# Minibinder mutations against a Chamaesiphon nucleotidyltransferase family protein

The target is a nucleotidyltransferase family protein from Chamaesiphon.

Target sequence: MSSPTQLPIDAAPVGYRPQSIDTNINADLVRFHLYRQRTAVERLILGAKYKQSARQLSIECLRQSFPELSEGAFSKKIAQAWLQEKCPIDYIPKLNPMSWSQDPTAIASLLAQILNTANIPYYITGGVAAIAHGEPRATIDLDVVISIDLADLPALAANFEANGFYVAGLVDVMAGSLQCLNITHLETIENVDLMISGREEYDLIKFDRCRSYTLLGSGEVSIASPEDVIISKLIWRRETQSDKQWRDILGILKVQQEKLDFVYLQGWVEKFEIDEDWQRVKIEAGLSHLG

Starting binder: MSPEKKLIKSYLDDELSKYRKILKKAEEKIKKGSNPILEKMKKKSKENIKILENIKSKLPSSSVKELLKQDSKFEEIAKLARNPLVWKILE

The two are predicted to dock like this:
């Protein structure tokens, strides 16, 4: 392994795959060298800047397409465009442009504050965790796993409502027909999926392996380990066959490289019977020599 | 040229290719009907191309360390081409 400040001049191993089809291998190597020089928080901030830029263009496009809409009707168009199928039919967001220019990690910090004050264990996972440990990109959703007794869930929902969130799915989660509470911050149109953790061995291990990061403004957030994000995405991809999940896994592998606990990964990969995909993604990330 | 500089050249050429493609597509669409969004993409693409060409022109005389210190410029440049909506608008 070369030092963190030196470019890796060796040719990419056979089977290496750039993050996109139109990116040459050498360019991908330089890009990931630069990403490795950043902290997890710096990669999160970069992803948030990409999201902010994408949102700004989206608003400009919608204003051009619908120049005569009232502020309320325009805010609804924005919410529909950004939330898509997750946009509640009767929910009317309050769009505030100043909220777009605020700390790009503010929603994660607010969420962490609410959950920590309520003594609810949690960790951030999914796309945001993949950005922290891997390739920065825009992401729509904030995915969070919480450990909570169902009896306490209505009080948590009320707490989110008091903090400016629209809460969906409480009745279905209480009935056991859904395992995810969906909340949307009304002012910023930020979507959060709160997934209720199971009680199986692996569910508990993921909480023990969480990593704490200090965001802007001194807030601390808990984020899933890079190994557990990889495992979760491999499992999830089996059902969805998502290229986005595969790209996220590649990004984590390319950033973390030998820092990953390959013994841990191999053990759970075997248990979940995802070995074939795991070996293939290691080859594509240039890491077949590890583990 | 050193192996490190060859890698950096590949990175710069890859970025240039993306912005030249965006610029070409924006100019083609502007011929069919200009709007402020297309003009902004054209302007940003030209600015990014100029920045990248300047860095590339200094490649033979600059140290690898100096070239990599421009990381914040690379991040700012990346915002346009890595936005999927940009490519959708240009379809």
């Amino acid at each position: 392994m070369s030092s963190p400040t030196q470019l890796p001049i060796d040719a990419a191993p056979v089977g290496y795959r750039p993050q996109s089809i139109d990116t040459n291998i050498n360019a991908d190597l330089v890009r990931f060298h630069l990403y490795r020089q950043r902290t997890a928080v710096e990669r999160l901030i970069l992803g948030a800047k990409y999201k902010q830029s994408a949102r700004q263009l989206s608003i400009e496009c919608l204003r051009q397409s619908f120049p005569e809409l009232s502020e309320g009707a325009f805010s609804k168009k924005i919410a529909q465009a950004w939330l898509q199928e997750k946009c509640p039919i009767d929910y009317i967001p309050k769009l505030n442009p100043m909220s777009w220019s605020q700390d790009p990690t503010a929603i994660a910090s607010l969420l962490a504050q609410i959950l920590n004050t309520a003594n609810i264990p949690y960790y951030i996972t999914g796309g945001v965790a993949a950005i922290a440990h891997g390739e920065p990109r825009a992401t729509i959703d904030l995915d969070v796993v919480i450990s909570i007794d169902l009896a306490d869930l209505p009080a948590l929902a009320a707490n989110f409502e008091a903090n400016g969130f629209y809460v969906a799915g409480l009745v279905d989660v209480m009935a056991g027909s859904l395992q995810c509470l969906n909340i949307t911050h009304l002012e910023t149109i930020e979507n959060v999926d709160l997934m209720i953790s199971g009680r199986e061995e692996y569910d508990l291990i993921k909480f023990d392996r969480c990593r704490s990061y200090t965001l802007l403004g001194s807030g601390e957030v808990s984020i899933a380990s890079p190994e557990d994000v990889i495992i979760s995405k491999l499992i999830w991809r089996r059902e969805t066959q998502s290229d986005k999940q595969w790209r996220d896994i590649l990004g984590i592998l390319k950033v973390q490289q030998e820092k990953l606990d390959f013994v841990y990964l191999q053990g759970w990969v075997e248990k979940f019977e995802i070995d074939e995909d795991w070996q293939r993604v290691k080859i594509e990330a240039g890491l077949s020599h590890l583990g | 040229m050193s192996p490190e500089k060859k890698l950096i050249k590949s990175y710069l050429d890859d970025e240039l290719s993306k912005y030249r493609k965006i610029l070409k597509k924006a100019e083609e669409k502007i011929k069919k009907g200009s709007n402020p969004i297309l003009e902004k993409m054209k302007k940003k693409s030209k600015e990014n191309i100029k920045i990248l060409e300047n860095i590339k022109s200094k490649l033979p005389s600059s140290s690898v360390k100096e070239l990599l210190k421009q990381d914040s410029k690379f991040e700012e440049i990346a915002k346009l081409a890595r936005n999927p909506l940009v490519w959708k608008i240009l379809e």

Every structure here, and every reported gain, loss or neutral effect, is a computational estimate rather than a measurement.

## 1. p.Ile37Phe

Ile37, in the binder's second helix, rests against the target's Glu60, Cys61 and Gln64. Does p.Ile37Phe do anything to predicted binding?

Yes, it weakens it greatly. Phe37 leaves those residues for target Leu57, while the binder's Met41 and Ile89 lose their hold on that leucine. In this setting the ring probably displaces useful packing. The starting design remains the current lead.

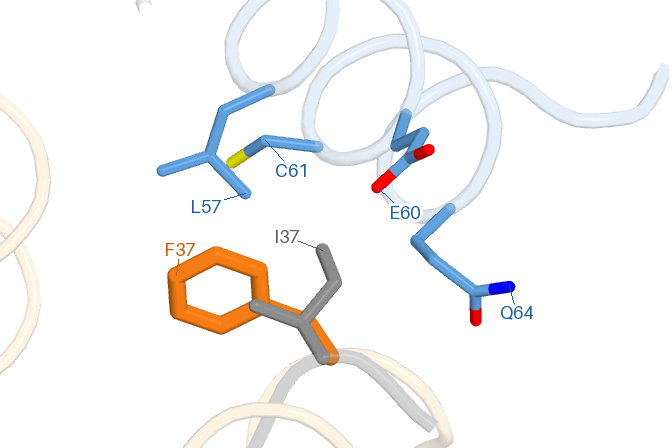
p.Ile37Phe beside target Leu57, Glu60, Cys61 and Gln64, with the old side chain gray, the new one orange and target residues blue. In every panel, a dashed line is a polar contact in that particular model; only those that persist from model to model count as bonds in the text.

## 2. p.Tyr11Trp, p.Ala78Ile, p.Arg82Leu and p.Ile89Val

The binder's Tyr11, in helix 1, touches target Ala27, Val30 and Arg31. Its loop residues Ala78 and Arg82 meet target Tyr50 and Arg31 respectively, and Ile89, in helix 4, meets Leu57 and Cys61. Would ordering these four mutations give me a better binder?

No, a far worse one is predicted. The mutant has no reliable modelled placement on the target, so contacts cannot show which change is responsible.

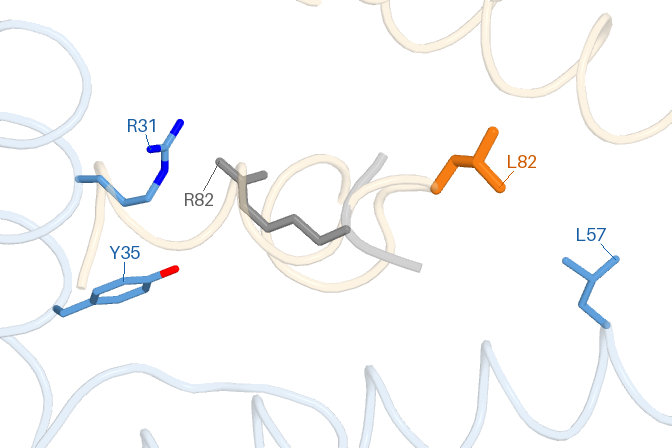
p.Arg82Leu, with the mutant laid onto the earlier design's pose, near target Arg31, Tyr35 and Leu57.

## 3. p.Leu7Phe, p.Lys18Met, p.Pro36Arg and p.Ile37Met

In binder helix 1, Leu7 touches target Ile9 and Asn26, and Lys18 hydrogen-bonds to Thr23 near the like-charged Arg31. In helix 2, Pro36 grazes target Gln64, and Ile37 contacts Glu60, Cys61 and Gln64. If we introduce these mutations, should we expect improvement?

No, expect a decline. Phe7 adds contact with target Pro8, Leu29 and Val30, but Met18 cannot keep the hydrogen bond and only brushes Arg31. Arg36 still hardly reaches Gln64, and Met37 moves to Leu57 and Cys61. The losses may outweigh the extra packing.

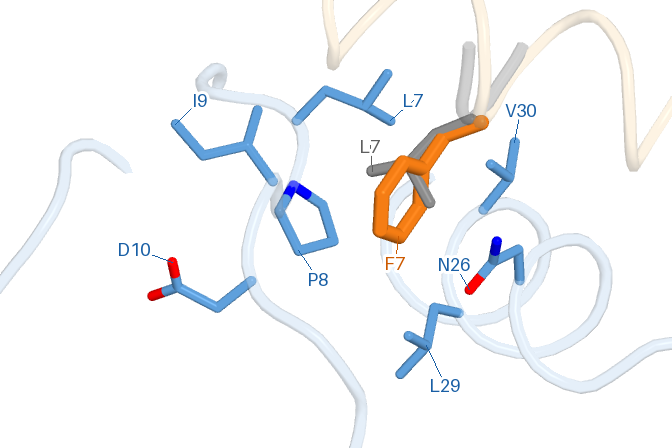
p.Leu7Phe among target Pro8, Ile9, Asn26, Leu29 and Val30.

## 4. p.Asp14Asn, p.Gln70Leu, p.Asp71Ile and p.Leu80Pro

Asp14, in binder helix 1, touches target Thr23 and Ala27, hydrogen-bonds to the Asn24 backbone and forms a salt bridge with Arg31. Asp71, in helix 3, pairs with target Arg38. The binder's Gln70 and loop residue Leu80 make no stable contact. What's the predicted binding outcome of these mutations?

An improvement, and this mutant becomes the current lead. The binder shifts, and Asn14 hydrogen-bonds to the backbone of target Asp22 and Asn24 and to the Asn24 side chain. Ile71 settles against target Leu34, while Leu70 and Pro80 make no lasting contact.

An amide can both donate and accept hydrogen bonds, which may suit this target loop better than a carboxylate does. Isoleucine is likewise a natural partner for leucine. Still, no single mutation can be given the credit.

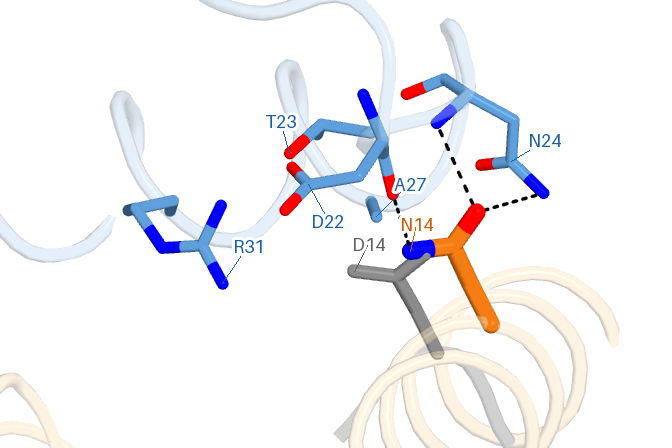
p.Asp14Asn with target Asp22, Thr23, Asn24, Ala27 and Arg31.

## 5. p.Ile37Phe

In the current lead, binder Ile37 lies against target Cys61. Does p.Ile37Phe do anything to predicted binding in this background?

Not really, it's neutral, so Ile37 stays. Phe37 keeps Cys61 and adds target Leu62. The shifted binder may accommodate a ring that the starting design could not, a reminder that a mutation's effect depends on its surroundings.

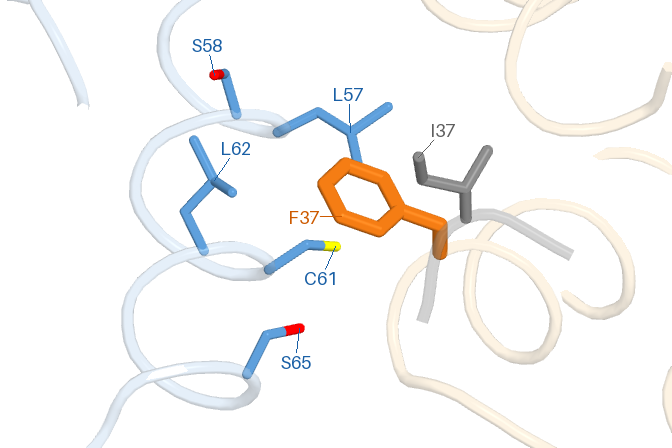
p.Ile37Phe near target Leu57, Cys61 and Leu62.

## 6. p.Ile89Ser

Ile89, near the binder's C terminus, touches target Gln80 in this model of the current lead. Would ordering p.Ile89Ser give me a better binder?

No, an equivalent one is predicted, and the mutation is not kept. Ser89 has no steady partner on the target, suggesting that the isoleucine's contact contributes little here.

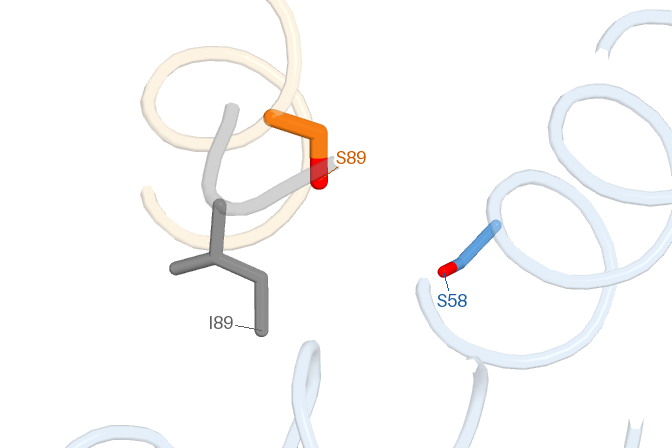
p.Ile89Ser near target Ser58, with the old binder laid onto the new pose.

## 7. p.Ile8Asp, p.Asn14Tyr, p.Ser72Ala and p.Glu75Phe

Binder Ile8 touches target Leu7, and Asn14 bonds to Asp22 and Asn24. In helix 3, Ser72 touches target Leu34 and hydrogen-bonds to Arg38, while Glu75 pairs with Arg31 and makes a backbone hydrogen bond with Tyr50. If we introduce these mutations, should we expect improvement?

No, expect a steep decline. The prediction finds no dependable bound arrangement. Putting a charge beside a leucine while replacing several polar partners is plausibly too disruptive, but the effects cannot be separated.

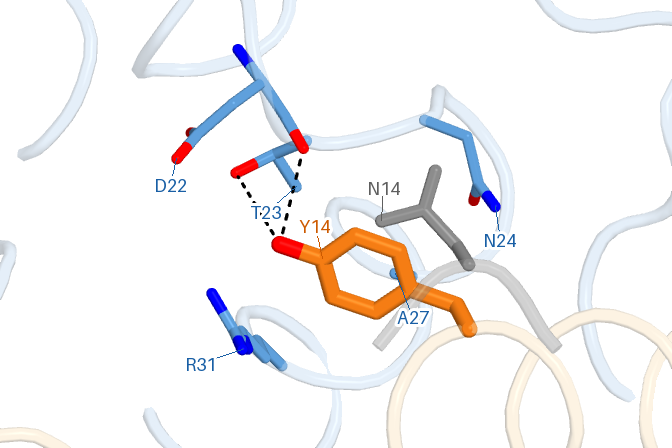
p.Asn14Tyr with target Asp22, Thr23, Asn24, Ala27 and Arg31.

## 8. p.Asn14Glu, p.Glu15Lys, p.Lys18Pro and p.Asn83Arg

Along binder helix 1, Asn14 bonds to target Asp22 and Asn24, Glu15 pairs with Arg31, and Lys18 leans on Asp22. Loop residue Asn83 touches target Ala54. What's the predicted binding outcome of these mutations?

A large reduction. The binder moves, Glu14 touches only target Ala27, and Lys15 and Pro18 lose contact. Arg83 gains a hydrogen bond to target Ser53, but binder Ile71 and Glu75 lose their Leu34 contact and Arg31 salt bridge, respectively. The lost polar network is a likely cause, and proline may also distort the helix.

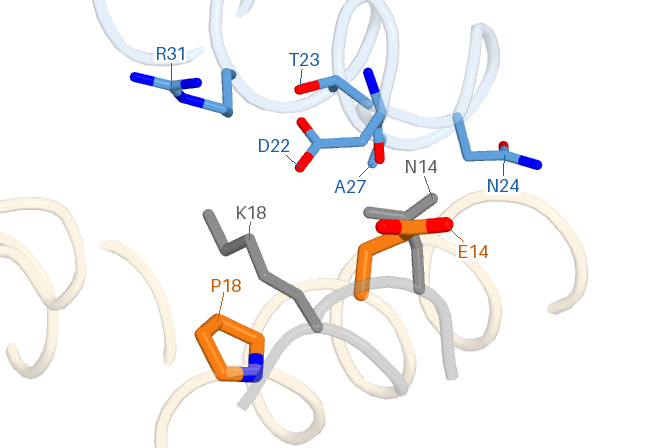
p.Asn14Glu and p.Lys18Pro with target Asp22, Thr23, Asn24, Ala27 and Arg31.

## 9. p.Ala81Asp

Ala81, in the loop before the binder's last helix, touches target Ala54. Does p.Ala81Asp do anything to predicted binding?

Not really, it's neutral, and Ala81 stays. Asp81 makes no persistent target contact, so the small alanine contact appears dispensable.

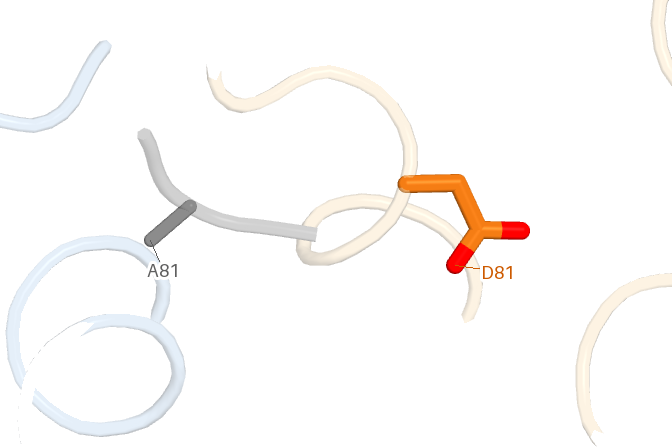
p.Ala81Asp, with the old binder laid onto the new pose and no target residue close enough to draw.

## 10. p.Glu4Tyr, p.Glu15Gln, p.Ser72Met and p.Ile89Leu

Binder Glu4 lies on target Leu7 and Ile9, and Glu15 pairs with Arg31. Binder Ser72 touches target Leu34 and bonds to Arg38, while Ile89 meets Gln80. Would ordering these mutations give me a better binder?

No, a worse one is predicted. Tyr4 keeps the same partners, Gln15 reduces the salt bridge to a hydrogen bond, Met72 retains only Leu34, and Leu89 moves to target Leu62. The binder shifts, and its Asn14 loses the bond to the target's Asn24 side chain. Weaker polar pairing may explain the decline.

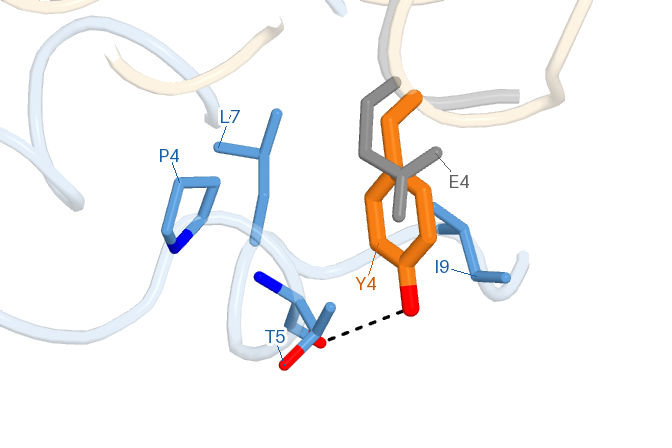
p.Glu4Tyr beside target Pro4, Thr5, Leu7 and Ile9.

## 11. p.Lys79Pro

Lys79, in the loop after binder helix 3, rests on target Tyr50. If we introduce p.Lys79Pro, should we expect improvement?

Yes, improvement is expected, and this mutant becomes the current lead. Pro79 only skims Tyr50, so its own contacts do not explain the gain. Elsewhere, binder Lys18 bonds to target Thr23, Asn35 meets Gln64 and Ile37 meets Glu60, although Pro36 leaves Gln64. Proline restricts the backbone and, next to the binder's Pro80, may hold the loop in a favorable shape.

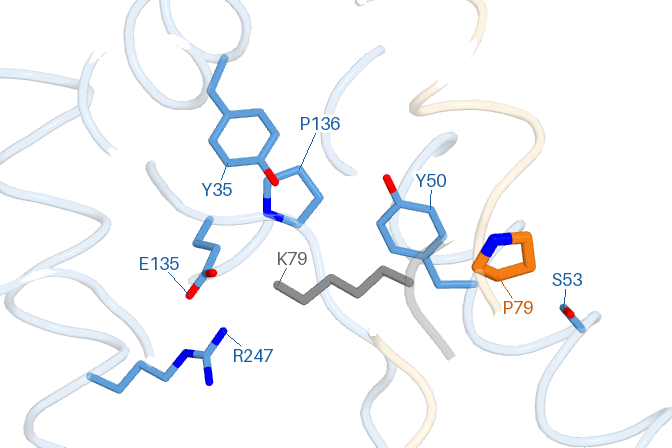
p.Lys79Pro near target Tyr35, Tyr50 and Ser53.

## 12. p.Leu85Gln

Leu85, in binder helix 4, contacts target Leu57 and Ser58. What's the predicted binding outcome of p.Leu85Gln?

No meaningful shift, so Leu85 stays. Gln85 still touches Leu57, while binder Lys40 gains packing on target Glu60 and Asn83 loses Ala54. Glutamine's carbon chain may supply enough of the leucine's contact.

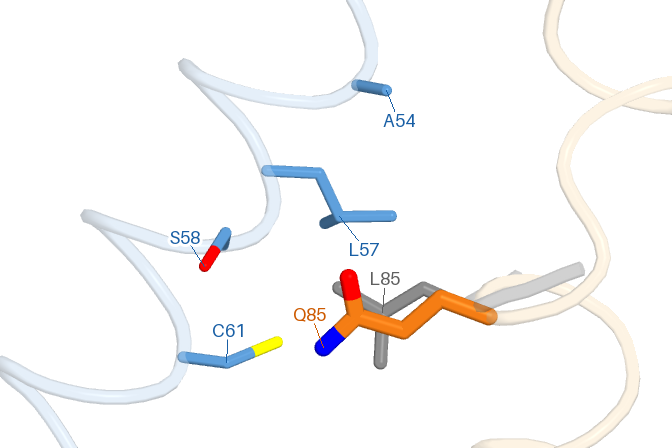
p.Leu85Gln with target Ala54, Leu57, Ser58 and Cys61.

## 13. p.Pro3Glu

Pro3, at the start of binder helix 1, touches target Ile9. Does p.Pro3Glu do anything to predicted binding?

Not really, it's neutral, and Pro3 stays. Glu3 touches the same isoleucine, which suggests that this contact does not depend on the proline ring.

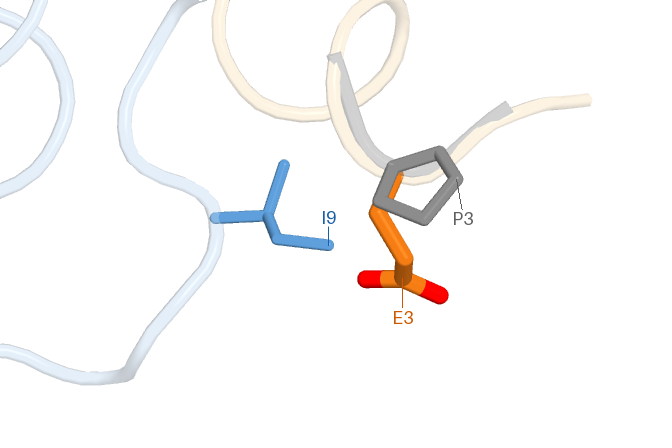
p.Pro3Glu beside target Ile9.

## 14. p.Leu7Trp, p.Pro36Leu, p.Ile37Tyr and p.Glu76Asp

The binder's Leu7 touches the target's Leu7 and Asn26. Binder Pro36 grazes target Gln64, Ile37 contacts Glu60, Cys61 and Gln64, and Glu76, in helix 3, pairs with Arg38. Would ordering these mutations give me a better binder?

No, a much worse one is predicted. Trp7 spreads onto target Pro8, Ile9, Asp10 and Leu29. Leu36 takes over Ile37's partners, Tyr37 moves to Leu57 and Cys61, and Asp76 keeps the salt bridge.

However, binder Asn14 loses its bond to the target's Asn24 side chain, and Glu75 loses its backbone bond with Tyr50. The added bulk may pull these polar contacts out of alignment.

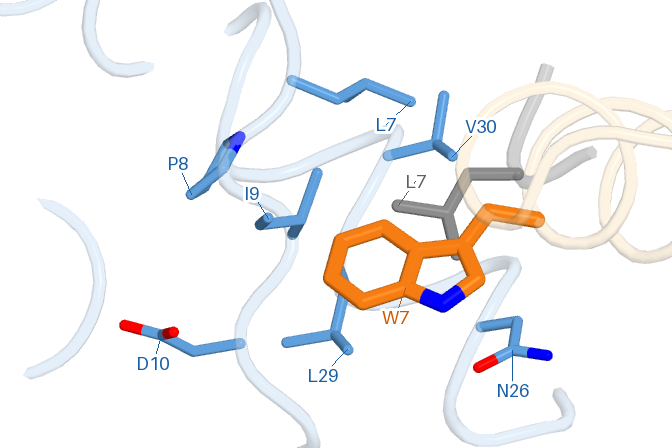
p.Leu7Trp among target Leu7, Pro8, Ile9, Asp10, Asn26 and Leu29.

## 15. p.Lys40Arg

Lys40, in binder helix 2, forms a salt bridge with target Glu60. If we introduce p.Lys40Arg, should we expect improvement?

No, expect no meaningful change, so Lys40 stays. Arg40 keeps the bridge, and either positive side chain seems to serve. Binder Arg82 gains a bridge to target Glu135 but also approaches the like-charged Arg247.

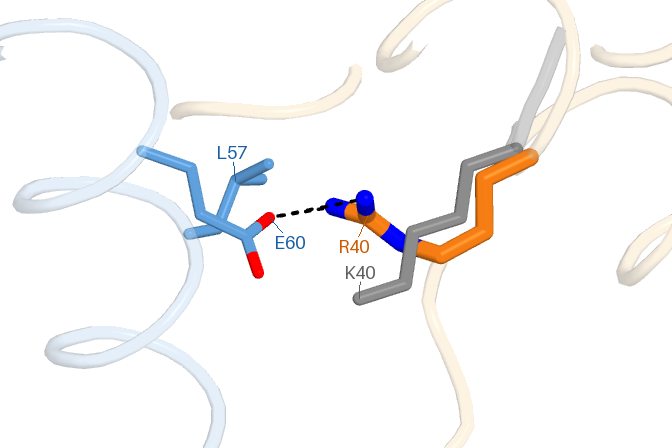
p.Lys40Arg with target Leu57 and Glu60.

## Which design is best overall?

Mutant 11 is, carrying p.Asp14Asn, p.Gln70Leu, p.Asp71Ile, p.Lys79Pro and p.Leu80Pro. It is predicted to bind far better than the starting design, with a confidently modelled interface.

Final binder: MSPEKKLIKSYLDNELSKYRKILKKAEEKIKKGSNPILEKMKKKSKENIKILENIKSKLPSSSVKELLKLISKFEEIAPPARNPLVWKILE

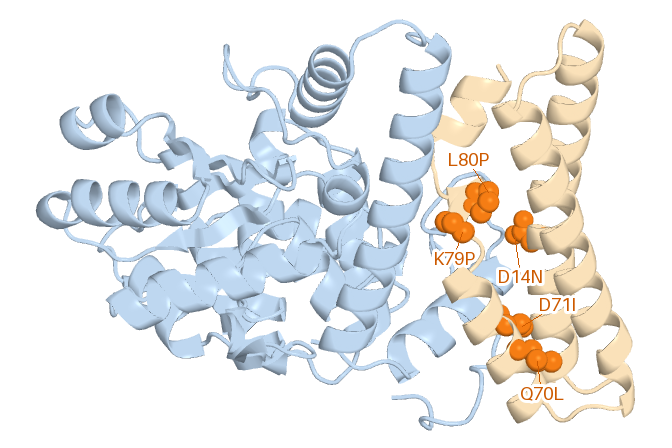
The final complex, with the target pale blue, the binder pale orange and side chains that differ from the start as orange spheres.

## What does this target want from a binder?

The predictions favor a polar core of contacts: a small amide at binder position 14 for the target's Asp22 to Asn24 loop, with Lys18 alongside. The target's Arg31 is met by the binder's Glu15 and Glu75, and its Arg38 by Ser72 and Glu76. A positive residue at binder position 40 suits target Glu60.

Around these, the favored design packs Leu7, Ile8 and Tyr11 against the target's N-terminal region and first helix, Ile71 against target Leu34, and Ile37 against target Cys61. Proline at binder position 79 is the only individually isolated predicted gain, while positions 3, 81, 85 and 89 each tolerate the polar replacement tried alone.

The predictions disfavor combinations that disturb Asn14 or the arginine pairings, and give no reason to enlarge binder positions 7 or 37. Because most losses involve several mutations at once, these warnings apply more firmly to the combinations than to any one residue.